# An antibody Fv against the strand-and-loop face of a DUF3892 protein

The surface this antibody covers is a patch of strands and the loop joining them, with a helix at one edge. It belongs to a DUF3892 domain-containing protein from an unclassified Leucobacter, possibly just one domain of that protein. Every structure and outcome here is a computed prediction, and none comes from an assay.

Target: MMFEITAVRYGGARKTEQTITRYQLRNPETGVVSEADKETLVEWVDAGTRAYVGDGPDRAWLRVVRSFPNYLRTQADADEKNNLTSLAEF

Starting Fv: VH: QVQLQQSGADLVRPGASVKLSCTASGFTIKNDDMHWVKQRPEQGLEWIGRIDTKNGETKYAPKFQDKATLTADTSSNTAYLQLSSLTSEDTAVYYCGRQYYGFSWGQGTTLTVSS VL: DIVMTQSQKLMSTSVGDRVSITCKASQIVDFFLAWYQQKPGQSPKPLIYLASSRETGVPDRFTGSGSGTDFTLTINNVQSDDLADYFCLQTDSVPLTFGAGTKLELK

Co-folded model of the target and the binder:
């Protein structure tokens, strides 16, 4: 299963990939919008779910960062336009 | 408030084509997926397909792939469902919908295909 | 295609009762399940998305539960305004598929 991340919600005043607590998801196959908390999305990505930011060929894929707690970040994107912290908040 | 206004009822002959419209207000369709659903009393609700208005990509239910064509015009904030080679099986109410968690549905368009 | 089965086609109830409407998927859909209400001559009204989340403006006497393949819409303290058709929709995979519906009527 594959999800586009379209918006994020932070748990506090700092806006970093680590402080995101919820994700707005779009399934690009069905066009269905949903949401998941960080713990759930980390579990899904660990289990092989693919998640990304951006459109078409410029997608930036998410990976789990091992930390306390684990969190998600986009893989390197030299343009910086396809990262989690550039998304709208919801 | 989000609203979807659909084109009015239509009566058409078998073999013709028709293009149904769905105009959005309260949001712009350019960043959404627009869905279409067919409803008949005996067959219930059937999902026709959806269009990704950002890039024009479509997905259709298999039974509608040769029947339906979804398009969108973001400048008029309008999605379209074209139905071709009409038969009596195409007589139904057609809904458009914005899926954003749950569906925001249009009021429906009644299409009658009459011999 | 995922088949959504609502085994109860018609349910008779009384005002104030508790009613449970079931929906079963032929494959695992996790929590990608919605519930809709439809009254004659009207478009469907969304009630529940993601199996258990209520849409804005839906009374808390409507609750959705279940995950995987087995789902339930429960209506507590049924009101006369709740008399309608209820159907589920799986939103896990293309094509999106609806249950055939359950009609709720007064005894």
């Amino acid at each position: 299963m594959m999800f586009e991340i379209t918006a994020v919600r932070y748990g506090g005043a700092r806006k970093t990939e680590q402080t995101i607590t919820r994700y707005q998801l779009r399934n690009p196959e069905t066009g269905v919008v949903s949401e998941a908390d960080k713990e759930t999305l980390v579990e899904w990505v660990d289990a092989g779910t693919r998640a990304y930011v951006g459109d078409g060929p410029d997608r930036a894929w998410l990976r789990v960062v091992r930390s306390f707690p684990n969190y998600l970040r986009t893989q390197a994107d030299a343009d910086e336009k396809n990262n989690l912290t550039s998304l709208a908040e919801f | 408030q989000v609203q979807l206004q659909q084109s009015g009822a239509d009566l058409v002959r078998p073999g013709a084509s028709v293009k149904l419209s769905c105009t959005a207000s309260g949001f712009t369709i350019k960043n959404d997926d627009m869905h279409w659903v067919k409803q008949r009393p005996e067959q219930g609700l059937e999902w026709i397909g959806r269009i990704d208005t950002k890039n024009g990509e479509t997905k259709y239910a298999p039974k509608f792939q040769d029947k339906a064509t979804l398009t969108a015009d973001t400048s008029s904030n309008t999605a379209y469902l074209q139905l071709s080679s009409l038969t009596s099986e195409d007589t139904a109410v057609y809904y458009c919908g914005r899926q954003y968690y749950g569906f925001s549905w249009g009021q429906g368009t009644t299409l009658t295909v009459s011999s | 295609d995922i088949v959504m089965t609502q085994s109860q086609k018609l349910m008779s109830t009384s005002v104030g009762d508790r009613v449970s409407i079931t929906c079963k998927a032929s494959q695992i859909v996790d929590f990608f399940l919605a519930w809709y209400q439809q009254k004659p001559g009207q478009s469907p009204k969304p009630l529940i998305y993601l199996a258990s989340s209520r849409e804005t403006g839906v009374p808390d006497r409507f609750t959705g539960s279940g995950s995987g393949t087995d789902f339930t819409l429960t209506i507590n303290n049924v009101q006369s305004d709740d008399l309608a058709d209820y159907f589920c929709l799986q939103t896990d995979s293309v094509p999106l598929t609806f249950g055939a519906g359950t009609k709720l009527e007064l005894k």

Binder residues carry H: for the heavy chain or L: for the light, and target residues have no prefix. Numbering runs sequentially along each chain, not by an antibody scheme. Each trial is compared with the parent sequence, the best design up to that point.

## Arg26 and the light-chain loops

In CDR-H2, H:Asp52 forms a salt bridge with Arg26. Is asparagine in place of H:Asp52 deleterious to binding? No, it is predicted to be neutral. The uncharged amide only grazes Arg26, and H:Tyr101 slips off Val33. Perhaps the bridge is dispensable because H:Asp33 also pairs with that arginine. The parent sequence stays.

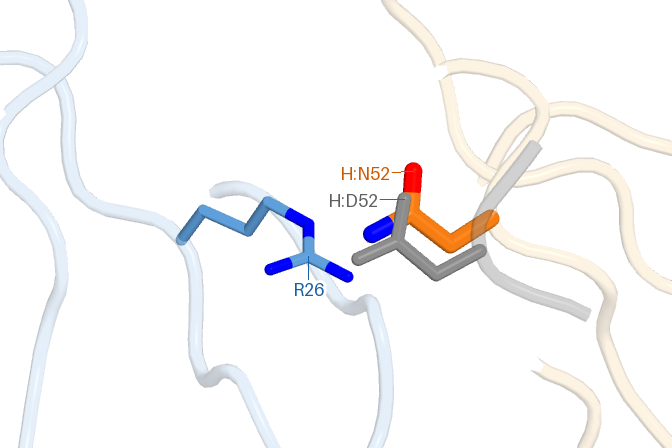
Asparagine in place of H:Asp52 near Arg26, with the old side chain gray, the new one orange and target residues blue. Dashes in these pictures mark polar contacts in a single prediction; the text counts only contacts that most of the models share.

L:Phe32, in CDR-L1, rests against Phe3 and Trp44. Before we order asparagine in place of L:Phe32, does it hurt binding? Yes, predicted binding suffers. The asparagine finds no lasting contact, and H:Tyr101 again leaves Val33. A small polar group is probably a poor substitute for a ring among aromatic neighbours.

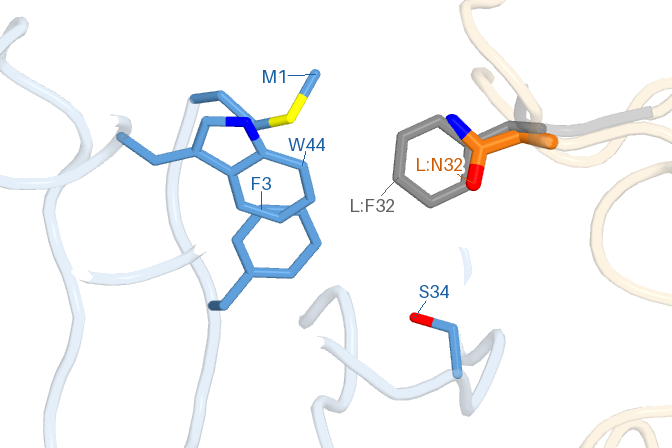
Asparagine in place of L:Phe32, with Met1, Phe3, Ser34 and Trp44.

H:Lys59 pairs with Glu29, while in CDR-L3, L:Val94 touches Glu29 and Thr30, and L:Leu96 touches Thr30 and Val32. Do arginine in place of H:Lys59, alanine in place of L:Val94 and isoleucine in place of L:Leu96 together improve complementarity? No, modelled binding worsens. Arginine keeps the salt bridge, and the alanine's backbone hydrogen-bonds to Glu29. But alanine loses Thr30 and isoleucine loses Val32, so thinner nonpolar packing may be the cost, though no single mutation is isolated.

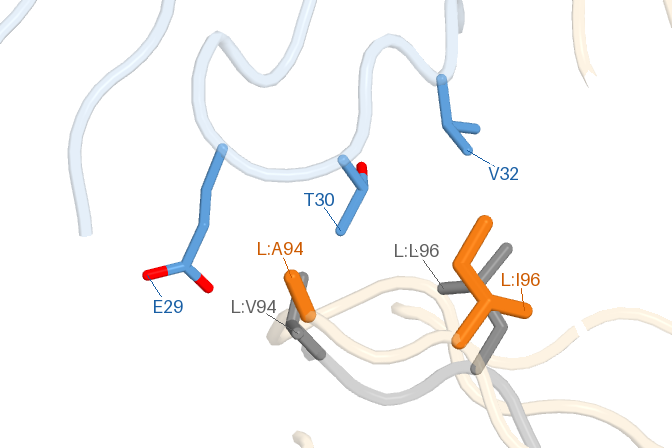
Alanine in place of L:Val94 and isoleucine in place of L:Leu96, with Glu29, Thr30 and Val32.

L:Phe31 leans on Trp44, L:Ser93 just brushes Thr30, and L:Val94 meets Glu29 and Thr30. Say we engineer tryptophan in place of L:Phe31, proline in place of L:Ser93 and alanine in place of L:Val94: gain, loss or no real change? A large predicted loss. The binder can no longer be placed reliably on the target, so there are no contacts to read. The same alanine allowed a defined complex in the previous trial, which casts suspicion on the bulkier ring or the rigid proline without settling the matter.

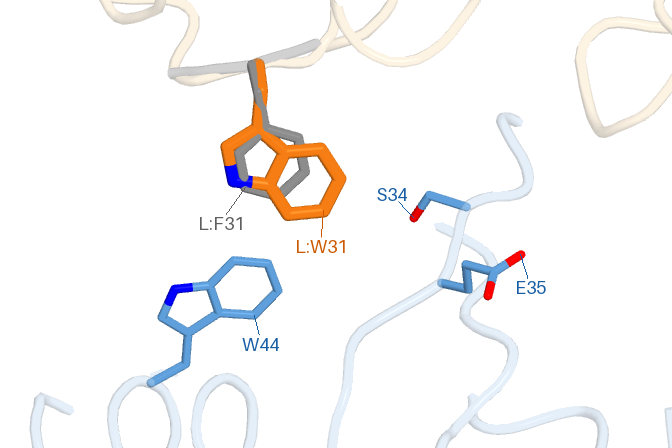
Tryptophan in place of L:Phe31, with the variant overlaid on the parent's pose beside Ser34, Glu35 and Trp44.

## The heavy-chain loops and the strand around Val33

H:Tyr100, in CDR-H3, lies against Gln24 and Val33 and hydrogen-bonds to Gln24. Is binding enhanced by glycine in place of H:Tyr100? Yes, the prediction is enhanced binding, and this variant becomes the parent sequence. Glycine hardly reaches Val32 and Val33, but its surroundings rearrange. H:Gln99 now bonds to Val33 backbone to backbone, H:Tyr101 gives up its bond to Gln24 and reaches Phe90, and L:Tyr49 hydrogen-bonds to Glu35. Less bulk and a freer backbone probably let the loop settle along the strand.

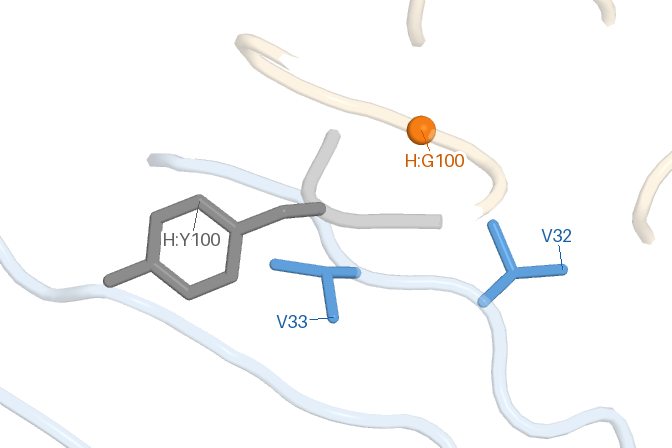
Glycine in place of H:Tyr100, with the earlier binder overlaid on the variant's pose beside Val32 and Val33.

H:Asp52 still pairs with Arg26 in this new parent. Is asparagine in place of H:Asp52 worth making now? Not for binding, where no change is expected. The salt bridge again dwindles to a glancing contact, so this charge seems no more necessary than before.

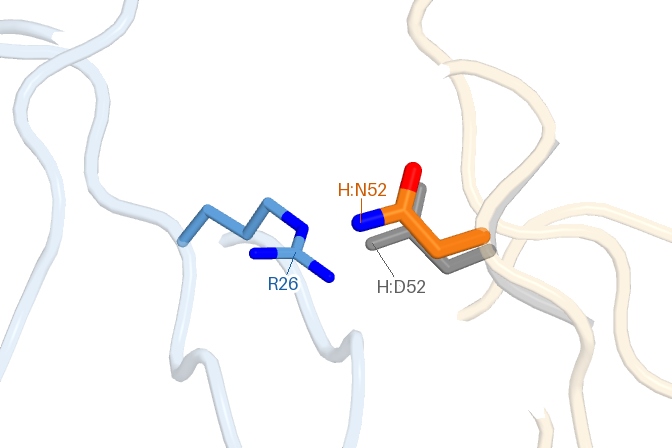
Asparagine in place of H:Asp52, beside Arg26.

H:Asp33, in CDR-H1, pairs with Arg26 and touches Gly31. H:Phe103, in CDR-H3, has no steady partner, and L:Leu50, in CDR-L2, meets Ser34 and Trp44. Are threonine in place of H:Asp33, proline in place of H:Phe103 and tryptophan in place of L:Leu50 deleterious together? Yes, severely so in the prediction. Threonine holds Arg26 by a hydrogen bond instead of a salt bridge, and proline stays clear of the target. Tryptophan spreads over Leu25, Ser34, Glu35, Ala36 and Trp44, yet the wider contact does not rescue the design. Lost charge, a stiffened loop or crowding could each be responsible.

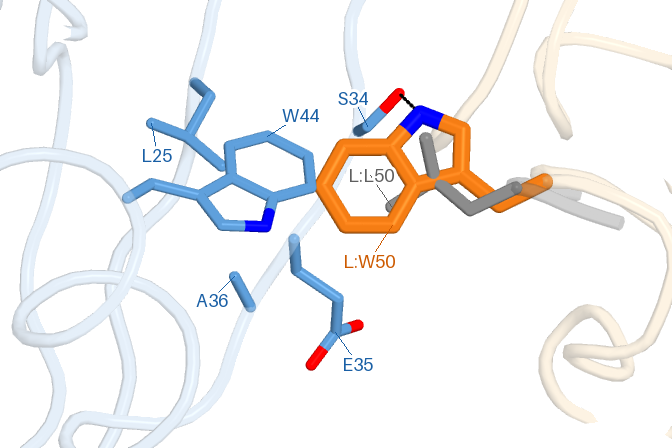
Tryptophan in place of L:Leu50, with Leu25, Ser34, Glu35, Ala36 and Trp44.

H:Thr53, in CDR-H2, makes no stable contact with the target. If alanine in place of H:Thr53 goes on the order sheet, does binding suffer? No, the computed effect is essentially neutral. Alanine is also out of contact. Neighbouring H:Lys54 loses its salt bridge to Glu4, which suggests that this pairing contributes little.

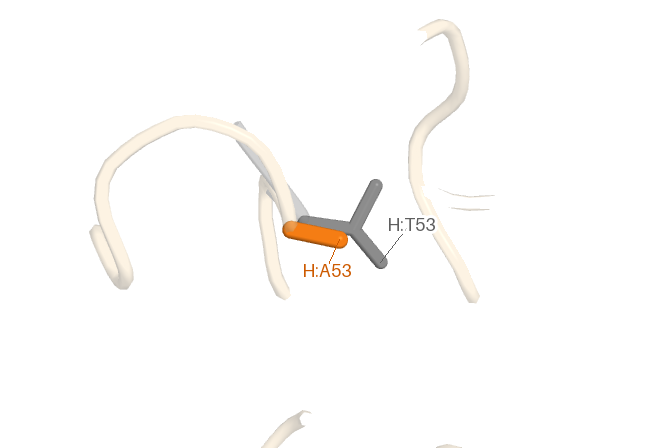
Alanine in place of H:Thr53, with no target residue near enough to draw.

## From Glu29 to Val32, and the edge at Trp44

L:Leu96 sits against Thr30 and Val32. Does proline in place of L:Leu96 improve the fit? No, predicted binding becomes far worse, and no dependable bound arrangement emerges. Proline shortens the side chain's reach and constrains the CDR-L3 backbone. Isoleucine here, in an earlier combination, also lost Val32, so leucine's particular shape may matter.

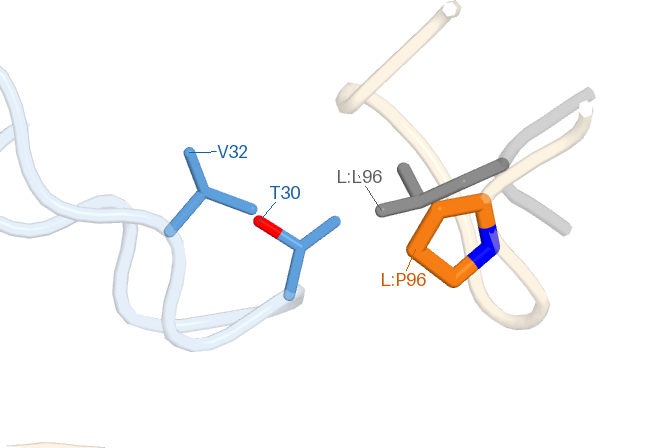
Proline in place of L:Leu96, with Thr30 and Val32.

In the current parent, L:Phe31 has no consistent contact with the target. Suppose we put tyrosine in place of L:Phe31: gain, loss or neither? No real change is predicted. Tyrosine both touches Trp44 and hydrogen-bonds to it. A bond at this edge may simply replace one with water, bringing little net benefit, and the parent keeps its phenylalanine.

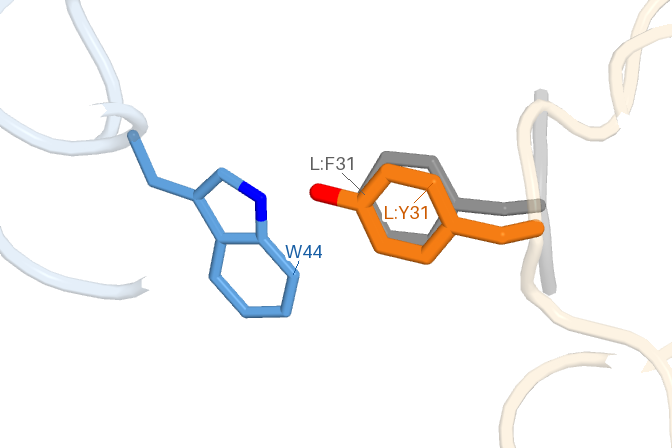
Tyrosine in place of L:Phe31, beside Trp44.

H:His35, in CDR-H1, lies against Gly31 and hydrogen-bonds to its backbone. Is binding enhanced by threonine in place of H:His35? No, it is predicted to diminish. Threonine is apparently too short to reach the target. L:Leu96 also loses Val32, H:Tyr101 loses Phe90, and L:Tyr49 touches Ser34 but drops its bond to Glu35. The histidine may help seat the whole interface.

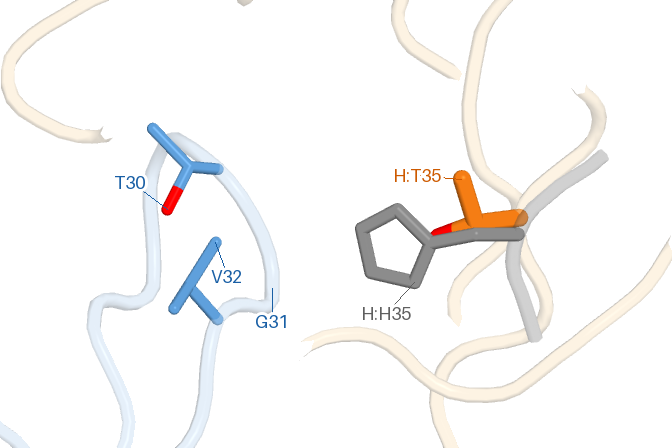
Threonine in place of H:His35, with Thr30, Gly31 and Val32.

H:Lys59, in CDR-H2, forms a salt bridge with Glu29. What about arginine in place of H:Lys59 alone: is it worth it? Not for binding, which is expected to stay about the same. The bridge survives and L:Tyr49 picks up Ser34, so either positive side chain seems to serve. The earlier loss involving this arginine therefore more likely came from the accompanying CDR-L3 mutations.

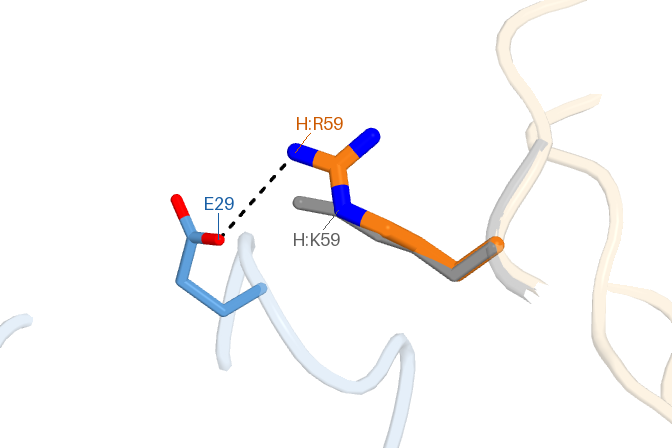
Arginine in place of H:Lys59, beside Glu29.

## CDR-H1, CDR-H3 and their neighbours

H:Thr28, in CDR-H1, has no regular target contact. H:Gln99 touches Val32 and shares a backbone hydrogen bond with Val33, while L:Asp92, in CDR-L3, skims Met1, Asn27 and Thr30. Are proline in place of H:Thr28, isoleucine in place of H:Gln99 and leucine in place of L:Asp92 deleterious? No, together they are predicted to be advantageous, and all three enter the parent sequence.

Proline stays off the target, isoleucine keeps the glutamine's contacts, and leucine settles against Met1. H:Tyr101 loses Phe90, and L:Tyr49 its bond to Glu35. Nonpolar side chains plausibly suit Val32 and Met1 better than polar ones, but the credit cannot be divided among the mutations.

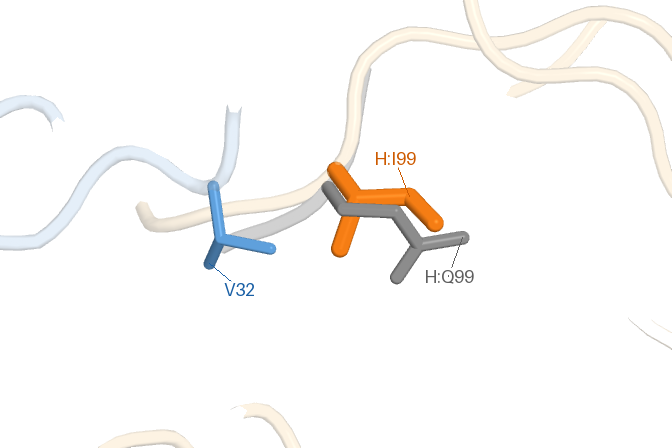
Isoleucine in place of H:Gln99, beside Val32.

H:Asp32, in CDR-H1, does not engage the target steadily. Before alanine in place of H:Asp32 is ordered, will it hurt binding? No, it is modelled as essentially neutral. Alanine makes no contact either, so the charge at this position appears to do little for the interface.

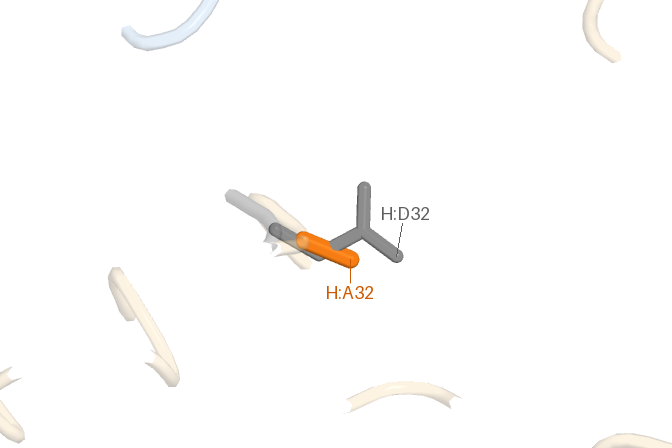
Alanine in place of H:Asp32, with no target residue close enough to show.

The salt bridge from H:Asp52 to Arg26 persists in this parent. Does asparagine in place of H:Asp52 improve complementarity here? No, predicted binding is unchanged. Asparagine scarcely meets the arginine, and H:Asp33 presumably still supplies enough countercharge.

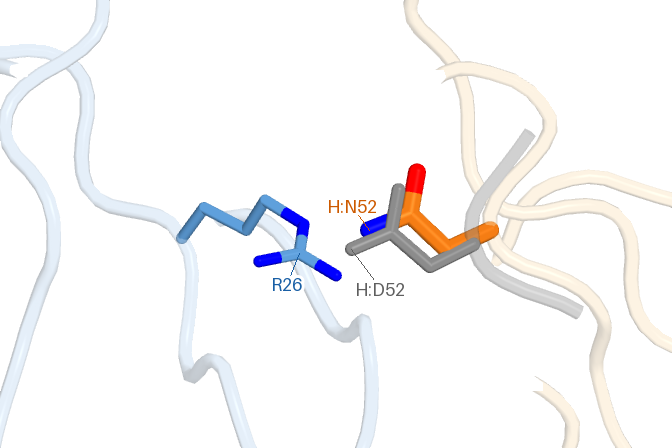
Asparagine in place of H:Asp52, next to Arg26.

By now H:Phe103 rests against Val33. Say we engineer glycine in place of H:Phe103: is that a gain, a loss or no real change? A predicted gain, and this variant becomes the parent sequence. Glycine has no steady contact of its own, but H:Tyr101 now lies against Val33 and Phe90, and L:Tyr49 recovers its bond to Glu35. Removing the ring may give the tyrosine room. The earlier proline also removed it, but was rigid and came with other mutations.

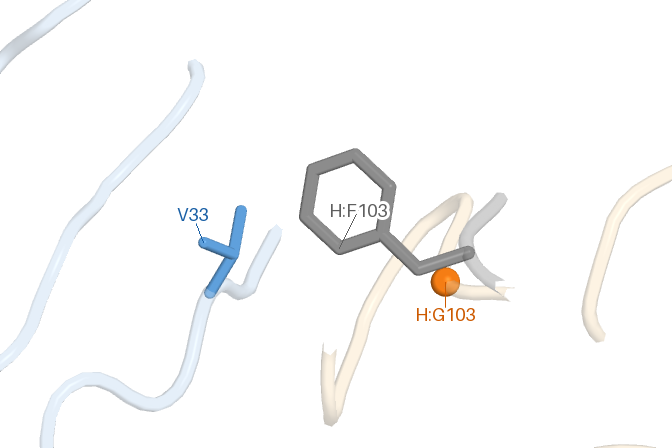
Glycine in place of H:Phe103, beside Val33.

With CDR-H3 altered again, H:Asp52 remains paired with Arg26. Is binding enhanced by asparagine in place of H:Asp52 in this setting? No, the prediction is essentially unaltered. Only a faint contact with Arg26 is left, so the bridge looks expendable here too. The parent retains aspartate.

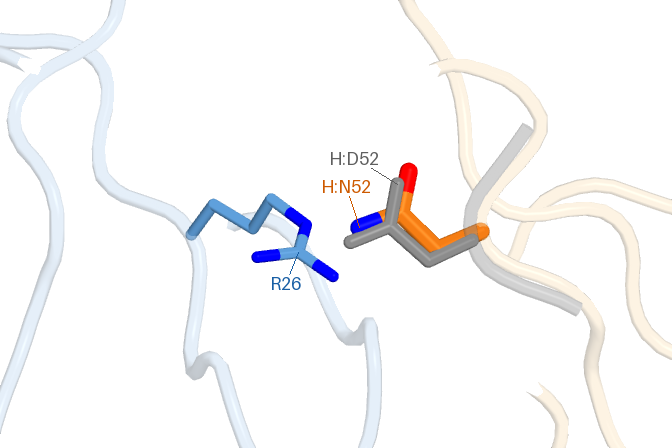
Asparagine in place of H:Asp52, shown with Arg26.

H:Asp33 also forms a salt bridge with Arg26, and it touches Gly31. Is tyrosine in place of H:Asp33 worth trying? Probably not, as binding is predicted to fall. The ring lies against Arg26, Pro28 and Gly31, and the backbone of H:Asn31 gains a bond to Arg26. But H:Asp52 loses its bridge as well, leaving the arginine without an acidic partner. Packing seems not to replace that charge, which fits the poor showing of the combination that had threonine here.

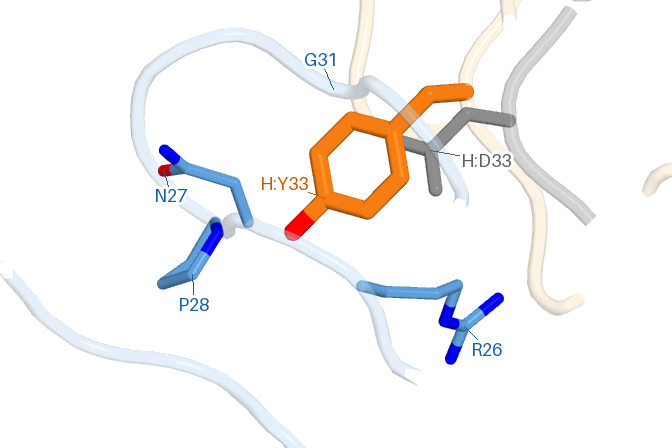
Tyrosine in place of H:Asp33, with Arg26, Asn27, Pro28 and Gly31.

## The whole interface

The best design overall carries H:Pro28, H:Ile99, H:Gly100, H:Gly103 and L:Leu92. It is predicted to bind far better than the starting Fv, with a confidently modelled interface.

Final Fv: VH: QVQLQQSGADLVRPGASVKLSCTASGFPIKNDDMHWVKQRPEQGLEWIGRIDTKNGETKYAPKFQDKATLTADTSSNTAYLQLSSLTSEDTAVYYCGRIGYGGSWGQGTTLTVSS VL: DIVMTQSQKLMSTSVGDRVSITCKASQIVDFFLAWYQQKPGQSPKPLIYLASSRETGVPDRFTGSGSGTDFTLTINNVQSDDLADYFCLQTLSVPLTFGAGTKLELK

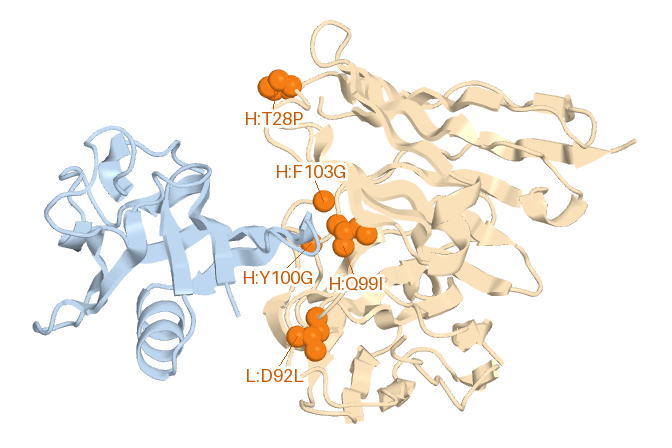
The final complex, with the target pale blue, the binder pale orange and the side chains that differ from the start as orange spheres.

The predictions favor a binder that grips the target from Arg26 to Glu35. Arg26 wants an acidic partner, apparently best supplied by H:Asp33, while H:52 accepts aspartate or asparagine. Glu29 pairs with either lysine or arginine at H:59. The backbone of Gly31 is served by H:His35, and Thr30 and Val32 by the nonpolar reach of L:Leu96.

Along the strand, the predictions favor a slim CDR-H3, with glycines at H:100 and H:103, H:Ile99 against Val32, and H:Tyr101 lying across Val33 to Glu35. Near Met1 and Phe3 they favor the aromatic L:Phe32. Nonpolar residues at H:99 and L:92 look useful, though they were tested only together and alongside H:Pro28.

They argue against proline at L:96, a small polar residue at L:32, shortening H:His35, and replacing the charge of H:Asp33 with a ring. Extra contacts alone do not ensure better predicted binding, and in CDR-H3 this surface rewards taking large side chains away.